The target was rhodanese-like domain-containing protein 6 from Salvia miltiorrhiza.

Target sequence: MSHEHVVAAGPTIGTSKAKELVTLSSHPLLKSPEISNAGRHLSAAEFHSVLQNAGILSLLLSSGSNKELILLDARNLYETRIGKFHAPDIKTLDPAIRQYSDLPSWIDDNSEQLWGNNILMYCTGGIRCEMASAYIRSKGAGFENVFQLYGGIQRYMEQFPDGGFFKGKNFVFDHRVSVGSLDPIMLGTCLLCGVSFDNYTSRCRCTHCRMLVLVCDHCREINRSYVCELCQKNGKPVKSICSMSGEVPETAYDNQSLEIDQASSLLSSSEGKVKGFILDIL

Starting binder sequence: MIDPYGLPITKDPKKDVKEQVKILKEEGFSDKEIFDILVDLYIDRQPSAKAFLDLVKVLLEALQ

Predicted starting complex, target first:
Amino acid sequence: MSHEHVVAAGPTIGTSKAKELVTLSSHPLLKSPEISNAGRHLSAAEFHSVLQNAGILSLLLSSGSNKELILLDARNLYETRIGKFHAPDIKTLDPAIRQYSDLPSWIDDNSEQLWGNNILMYCTGGIRCEMASAYIRSKGAGFENVFQLYGGIQRYMEQFPDGGFFKGKNFVFDHRVSVGSLDPIMLGTCLLCGVSFDNYTSRCRCTHCRMLVLVCDHCREINRSYVCELCQKNGKPVKSICSMSGEVPETAYDNQSLEIDQASSLLSSSEGKVKGFILDIL
Amino acid sequence: MIDPYGLPITKDPKKDVKEQVKILKEEGFSDKEIFDILVDLYIDRQPSAKAFLDLVKVLLEALQ
């Protein structure tokens, strides 16, 4: 924890407000990253091709270098809860953050996991990735290979209207509107009862941090206040009445992931040409 | 579009941010809370990272 690093000579003493404003002005994501230092742009077609070939690329990377392919979602938890990229043989990292300004801390805390790998970063429109990829690359050796989806999920889904490797819904700021694929997989679950539910139109919000939460119609009729996952982890009190069972829907998530992975195995039919292209962009 | 805080949005985001900071301060939000709210509100609404960062400069000035 850094404090008093910005103390001017003389009698000037930082107040709590002055320190907060200096900290905000110095925020790593708001420093003007050099445009040349942002991650390399991949078009929707290029990004899709990398994911189609993730299995063979992982094998080639392991034998020629120790780098793996990792997807990194740069969005907030209320966005990732209802949709994210998923491809076989590649891990998708979800920072599970409340707001964008929390992302640098997550990157720092998870740098071991990122170090030495090829990072495929994405967000809704591609803007968060410009700053976040530059931040990752600024960490130096081992953080060089950061790539970003140009135009974000929005342009990707224009090119791949069935959703491609993006599963679930893309949250967009036009409230009550999410853009979904024709894929029947529903990633979201009700905060209180765990039933599959991915609709924010009721605009239920955490009473502490105001993050949008998913609450099914039944639970909404019973409860009038909600505490999100992140505030619960921070020890905020839960007033809502719901089953606090240890049942975790992640088991269903894992099984569905395997079924999706089988549908993506078509890449082997064009291995030679894809090898040259993918290695050039990595 | 009106965000979840009922903030006014017009064609001039730099003017809007100044008014939005004033409204959120009157509602009792801290400078950090206001910063985070408006960063998340605008980052996907700007045409580029440069335009967004220019808007953040206006936000920081208004918080002073």

All structures and effects described here were computed, and none was measured in the laboratory.

## Position 27

Introduced into the binder's first helix, E27D left the predicted affinity about the same. Neither glutamate nor the shorter aspartate made steady contact with the target. The starting design remained the parent sequence.

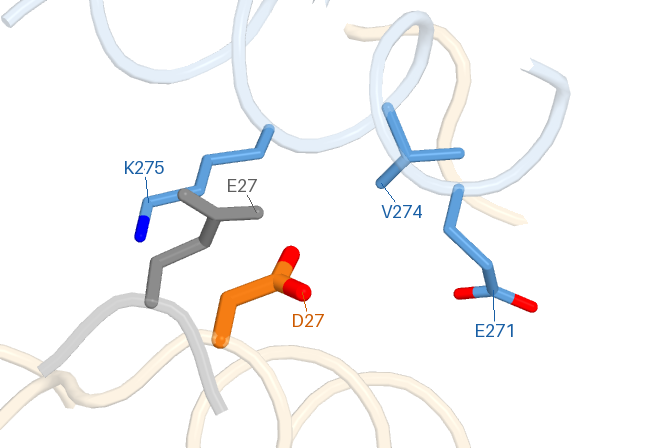
E27D near target Glu271, Val274 and Lys275, with the old side chain gray, the new one orange and target residues blue. These views use one predicted model apiece and draw its polar contacts as dashes; the discussion ignores those that don't recur across predictions.

## Positions 6 and 27

For the G6D/E27D mutant, the predicted strength of binding grew. Gly6, in the binder's N-terminal loop, had lacked a steady partner, whereas Asp6 formed salt bridges with target Arg176 and Arg203. The pose shifted, adding a salt bridge from binder Asp3 to target Arg205 and packing of binder Val39 and Phe52 against target Tyr100 and Leu30, respectively. Since E27D alone had been neutral, the gain probably came from placing an acid among these arginines. This mutant became the parent sequence.

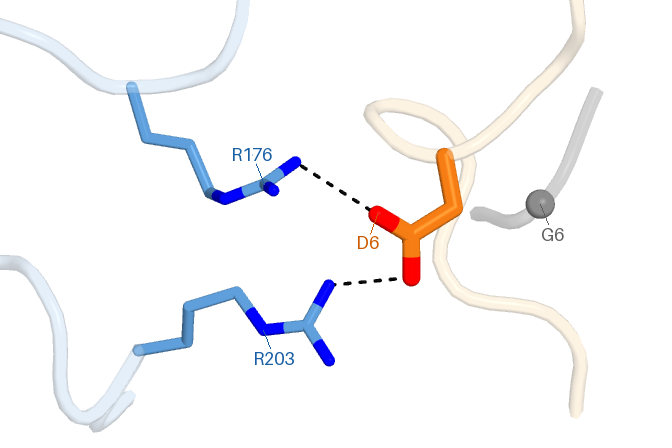
G6D with target Arg176 and Arg203.

## Position 1

M1E, at the binder's N-terminus, made little difference to modelled binding. Glu1 formed a salt bridge with target Arg210, which methionine had only grazed, while binder Phe52 lost contact with target Leu30. An ion pair at a flexible chain end may be worth little, and the swap was not kept.

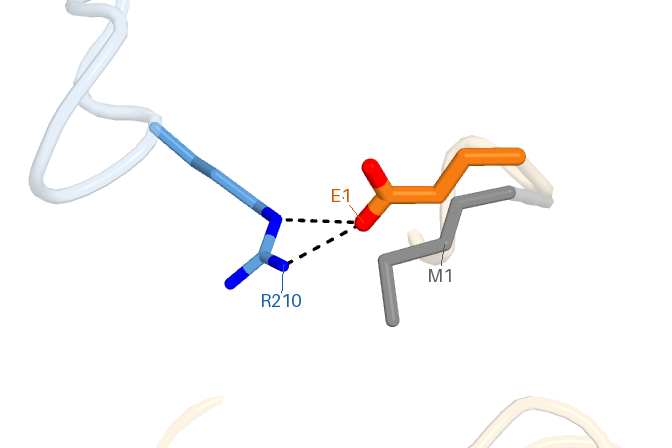
M1E with target Arg210.

## Positions 40 and 49

With D40N in the second helix and A49V in the third, predicted affinity fell far below that of the parent sequence. Asn40 retained hydrogen bonds to target Asn76 and the Tyr100 backbone and reached Tyr78 and Phe173, but lost the charge and the packing against Gln99. Val49 extended alanine's contact with target Glu130 to Ile35 and Met131, while binder Leu53 lost target Pro33 and Met131. Either charge removal or crowding could have been responsible, and both swaps were discarded.

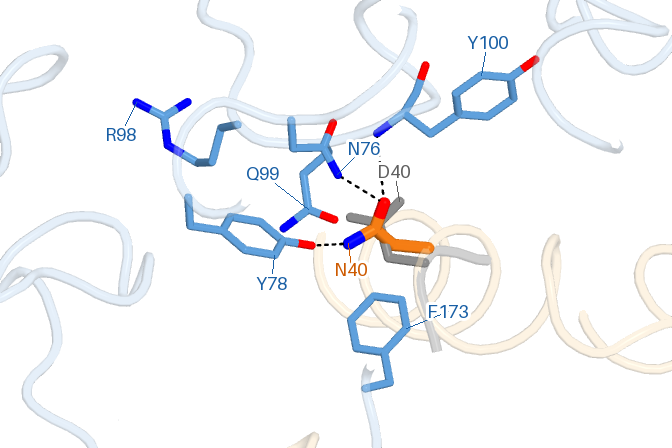
D40N with target Asn76, Tyr78, Gln99, Tyr100 and Phe173.

## Positions 32 and 46

Engineered into the parent sequence, K32D and Q46F loosened predicted binding. Lys32, in the second helix, had packed against target Glu20 and made a backbone hydrogen bond with it, whereas Asp32 merely brushed Leu24. Loop residue 46 only skimmed target Ile127, before and after. The pose shifted, and binder Val39 lost target Tyr100. An acid near target Glu20 may have been unfavorable, but the swaps were not separated, and neither was kept.

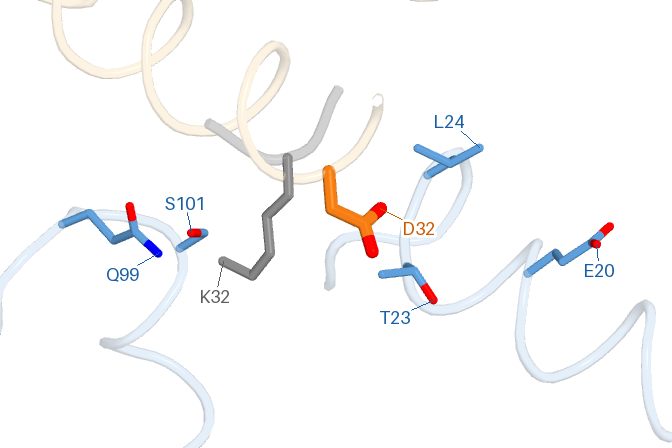
K32D with target Glu20, Thr23 and Leu24.

## Position 35

F35K, in the second helix, was expected to weaken the complex greatly. Phe35 had rested against target Leu24 and Leu30, and lysine exchanged this packing for a hydrogen bond to Ser26 as the pose shifted. A charged side chain was presumably a poor substitute for a ring on this hydrophobic patch, and Phe35 was retained.

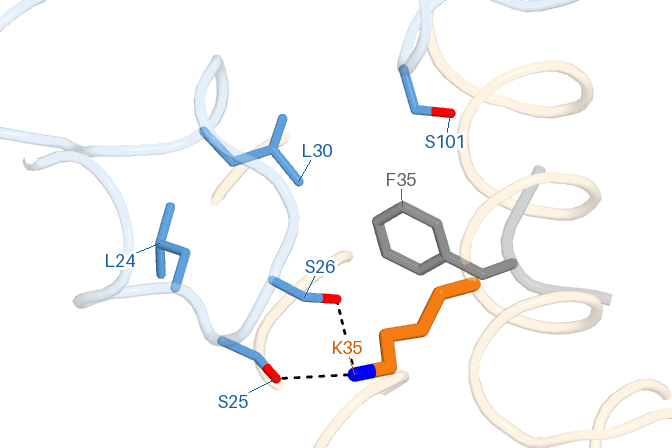
F35K with target Leu24, Ser26 and Leu30.

## Positions 53 and 63

Introduced together into the third helix, L53G and L63I compromised the predicted affinity. Leu53 had packed against target Leu30, Pro33, Ile35 and Met131, while Leu63 had touched Leu21 and made a backbone hydrogen bond with Lys17. Neither replacement held a steady contact, and the pose moved. Glycine removes hydrophobic surface and tends to destabilize helices, making it a plausible but unproven cause. Both leucines stayed.

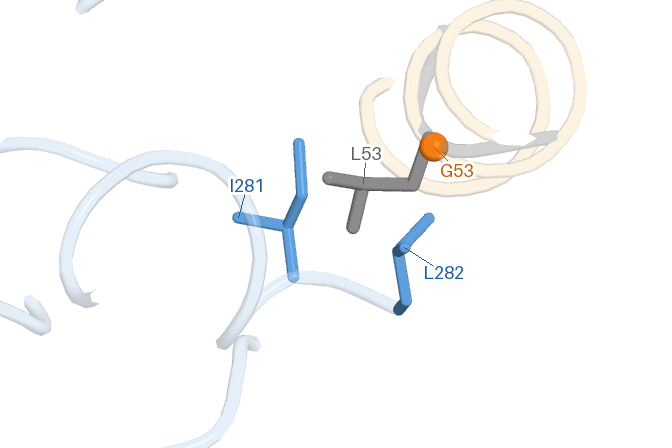
L53G with target Ile281 and Leu282, the old binder being laid onto the new pose.

## Positions 39 and 60

For V39W with L60N, the computed strength of binding shrank sharply. In the second helix, Trp39 reached beyond valine's partner, target Tyr100, to Leu30 and Met131. In the third, Asn60 gave up leucine's packing against target Leu24 and Ser25, leaving only a faint touch on Leu24. Excess bulk at one site or polarity at the other may have outweighed the added contacts. The mutant was set aside.

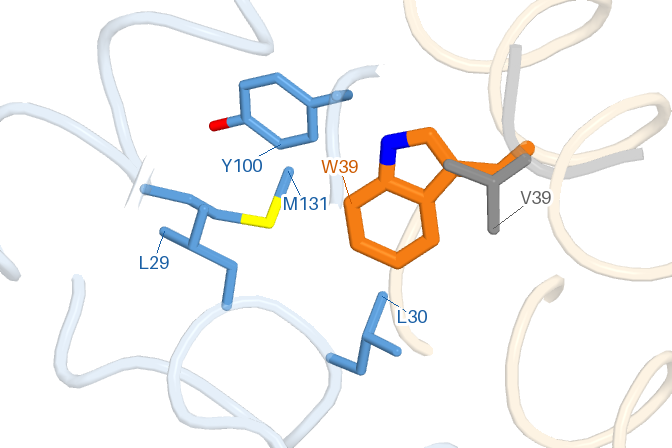
V39W with target Leu29, Leu30, Tyr100 and Met131.

## Positions 29 and 63

The F29I/L63F mutant was predicted to bind much like the parent sequence. Loop residue 29 lost a marginal contact with target Arg210. Near the end of the third helix, Phe63 still packed against target Leu21 but lacked the backbone hydrogen bond to Lys17, suggesting that this bond was dispensable. Neither swap was adopted.

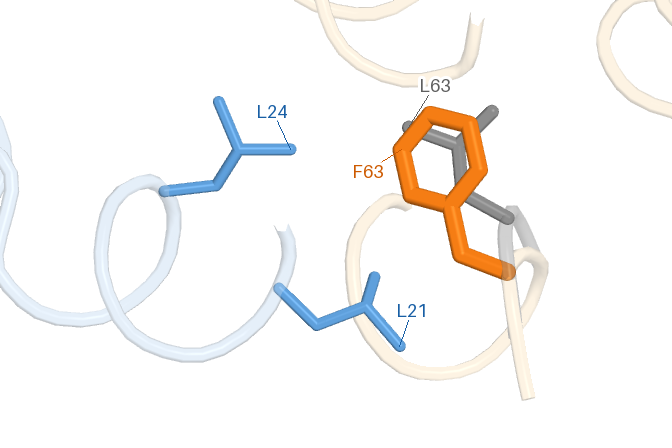
L63F with target Leu21 and Leu24.

## Positions 36 and 45

With D36T and R45H, both in the second helix, predicted affinity was far lower than in the parent sequence. Thr36 still lay against target Gln99 but lost aspartate's hydrogen bonds to Gln99 and Ser101. His45 scarcely reached target Phe173, against which arginine had packed. Either loss could have mattered, and the pair was dropped.

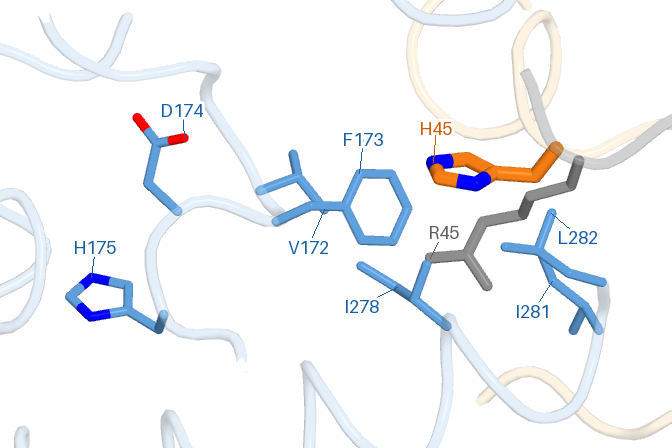
R45H with target Val172, Phe173, Asp174 and His175.

## Positions 31 and 35

Engineered into the second helix, D31A and F35Y roughly preserved predicted binding. Ala31 removed a like charge near target Glu20 and made only light contacts. Tyr35 packed against target Leu24 and Leu30 as phenylalanine had, consistent with a preference for an aromatic ring over lysine. Binder Leu63 lost its contacts with target Lys17 and Leu21, and the parent sequence was unchanged.

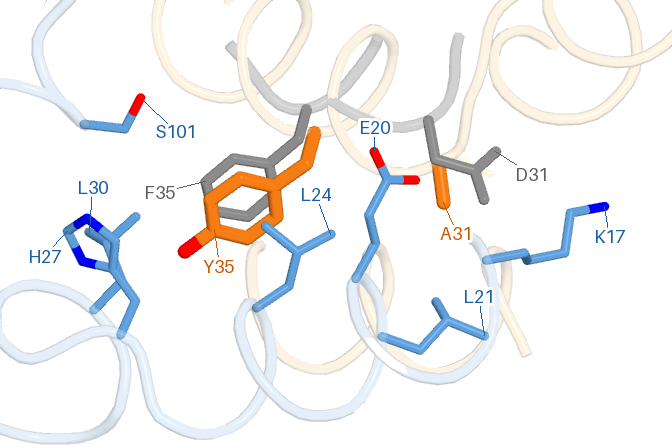
F35Y and D31A with target Lys17, Glu20, Leu21, Leu24 and Leu30.

## Position 40

D40W, in the second helix, was expected to weaken the complex severely. Tryptophan lost the hydrogen bonds to target Asn76 and the Tyr100 backbone, along with the packing against Gln99, and only grazed Asn76 and Tyr78. Together with the earlier mutant containing Asn40, this suggested a polar site best suited to a small carboxylate. Asp40 was kept.

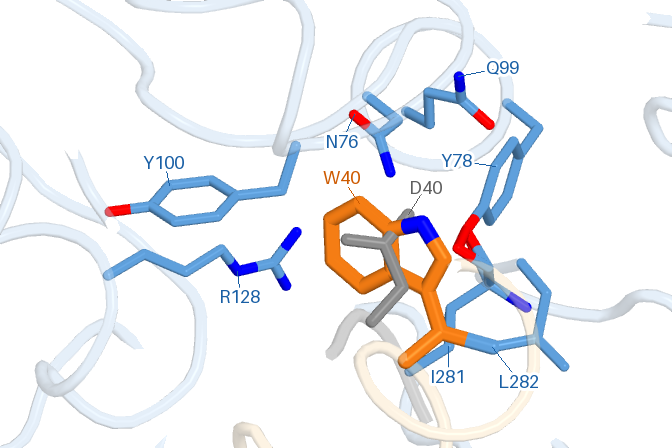
D40W with target Asn76, Tyr78, Gln99 and Tyr100.

## Position 44

Introduced into the second helix, D44Y greatly compromised the predicted affinity. Asp44 had touched target Thr124 and formed a salt bridge with Arg128, despite lying near the acidic Glu79. Tyrosine packed against target Thr124, Arg128 and Phe173 but could not form the ion pair, and binder Val39, Asp40 and Leu60 also lost packing contacts. The salt bridge apparently outweighed the nearby repulsion, and aspartate was retained.

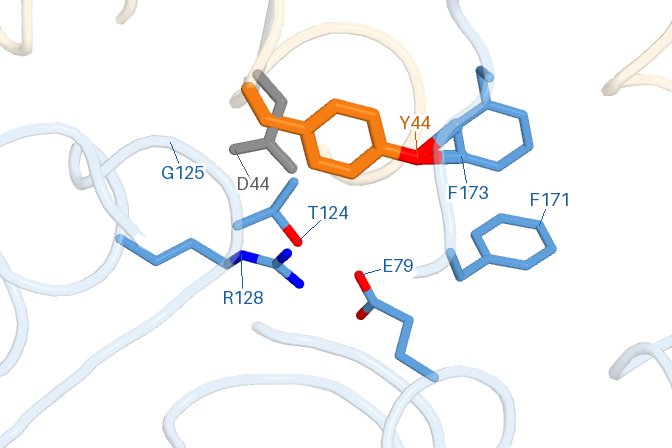
D44Y with target Glu79, Thr124, Arg128 and Phe173.

## Position 56

For V56I, in the third helix, the predicted strength of binding persisted. Both side chains packed against target Leu30, although neighboring binder residues Phe52 and Leu53 lost target Leu30 and Pro33, respectively. The extra methylene seemed to bring no net benefit and was not carried forward.

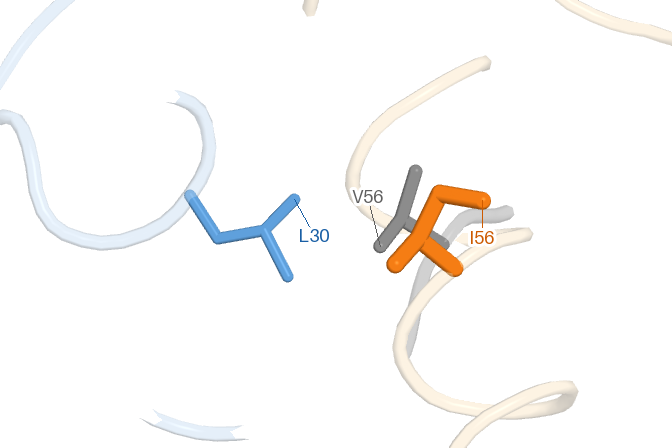
V56I with target Leu30.

## Positions 53 and 60

L53F with L60I, both in the third helix, left modelled binding about level. Phe53 retained target Leu30, Pro33 and Met131 while exchanging Ile35 for Ser32, and Ile60 retained target Ser25 but lost Leu24. This face appeared to tolerate other large hydrophobic side chains, but the parent sequence stood.

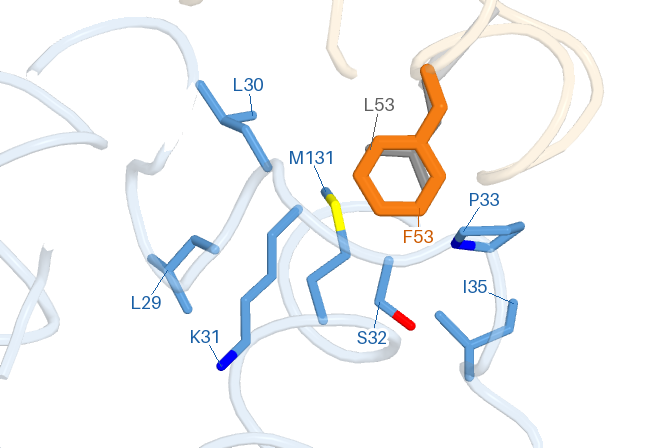
L53F with target Leu30, Ser32, Pro33, Ile35 and Met131.

## Position 42

With Y42H in the second helix, predicted affinity was higher than in the parent sequence. Neither residue touched the target steadily, while binder Asp36 lost its hydrogen bond to target Gln99 and binder Phe52 lost target Leu30. The contacts therefore did not explain the gain. This mutant became the parent sequence.

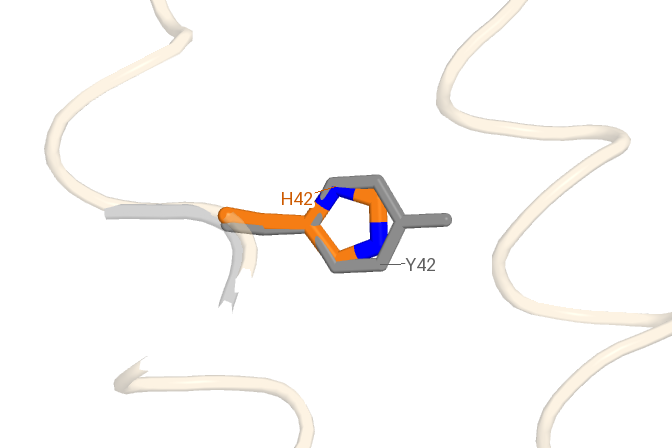
Y42H, with no target residue close enough to be drawn.

## Position 3

Engineered into the N-terminal loop, D3W loosened predicted binding. Asp3 had formed salt bridges with target Arg203 and Arg205, whereas tryptophan packed against these arginines and Leu212. As at binder position 6, this basic patch seemed to favor a negative charge, and the swap was not kept.

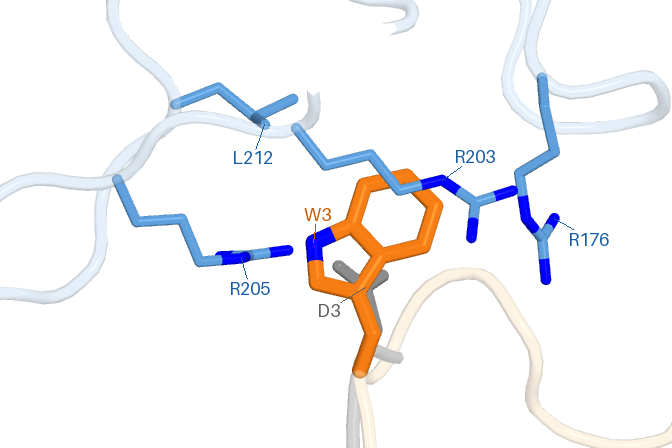
D3W with target Arg176, Arg203, Arg205 and Leu212.

## Binder preferences of the target

The best design carried G6D, E27D and Y42H, and was predicted to bind far better than the starting design, with a confidently modelled interface.

Final binder sequence: MIDPYDLPITKDPKKDVKEQVKILKEDGFSDKEIFDILVDLHIDRQPSAKAFLDLVKVLLEALQ

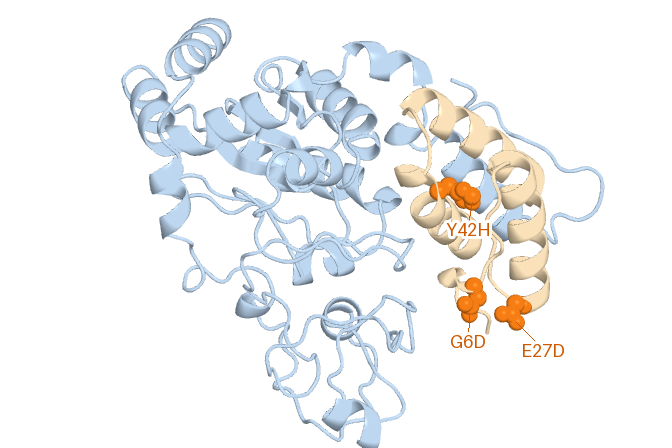
The final complex, with the target pale blue, the binder pale orange and side chains differing from the start shown as orange spheres.

The predictions favored acids at binder positions 3 and 6, facing the basic patch around target Arg203 and Arg205. In the second helix they favored Asp40, hydrogen-bonded to target Asn76 and the Tyr100 backbone, and Asp44, paired with target Arg128. Large aromatic replacements at 3, 40 or 44 each lowered predicted affinity, even where they added packing. Binder Asp36 and Lys32 also seemed worth retaining, although each was changed only alongside another swap. His42 was favored for reasons that remained unclear.

The hydrophobic surface formed by target Leu24, Leu30 and Met131 favored an aromatic ring at binder position 35 and nonpolar side chains at 53, 56 and 60, where conservative swaps were tolerated. Binder Ile43 against target Tyr100 and Met131, and binder Tyr5 against target Phe171 and Phe173, also belonged to the modelled interface but were never varied. The predictions argued against lysine at 35 and, less certainly because the swaps were paired, against glycine at 53, asparagine at 60 and added bulk at 39 or 49.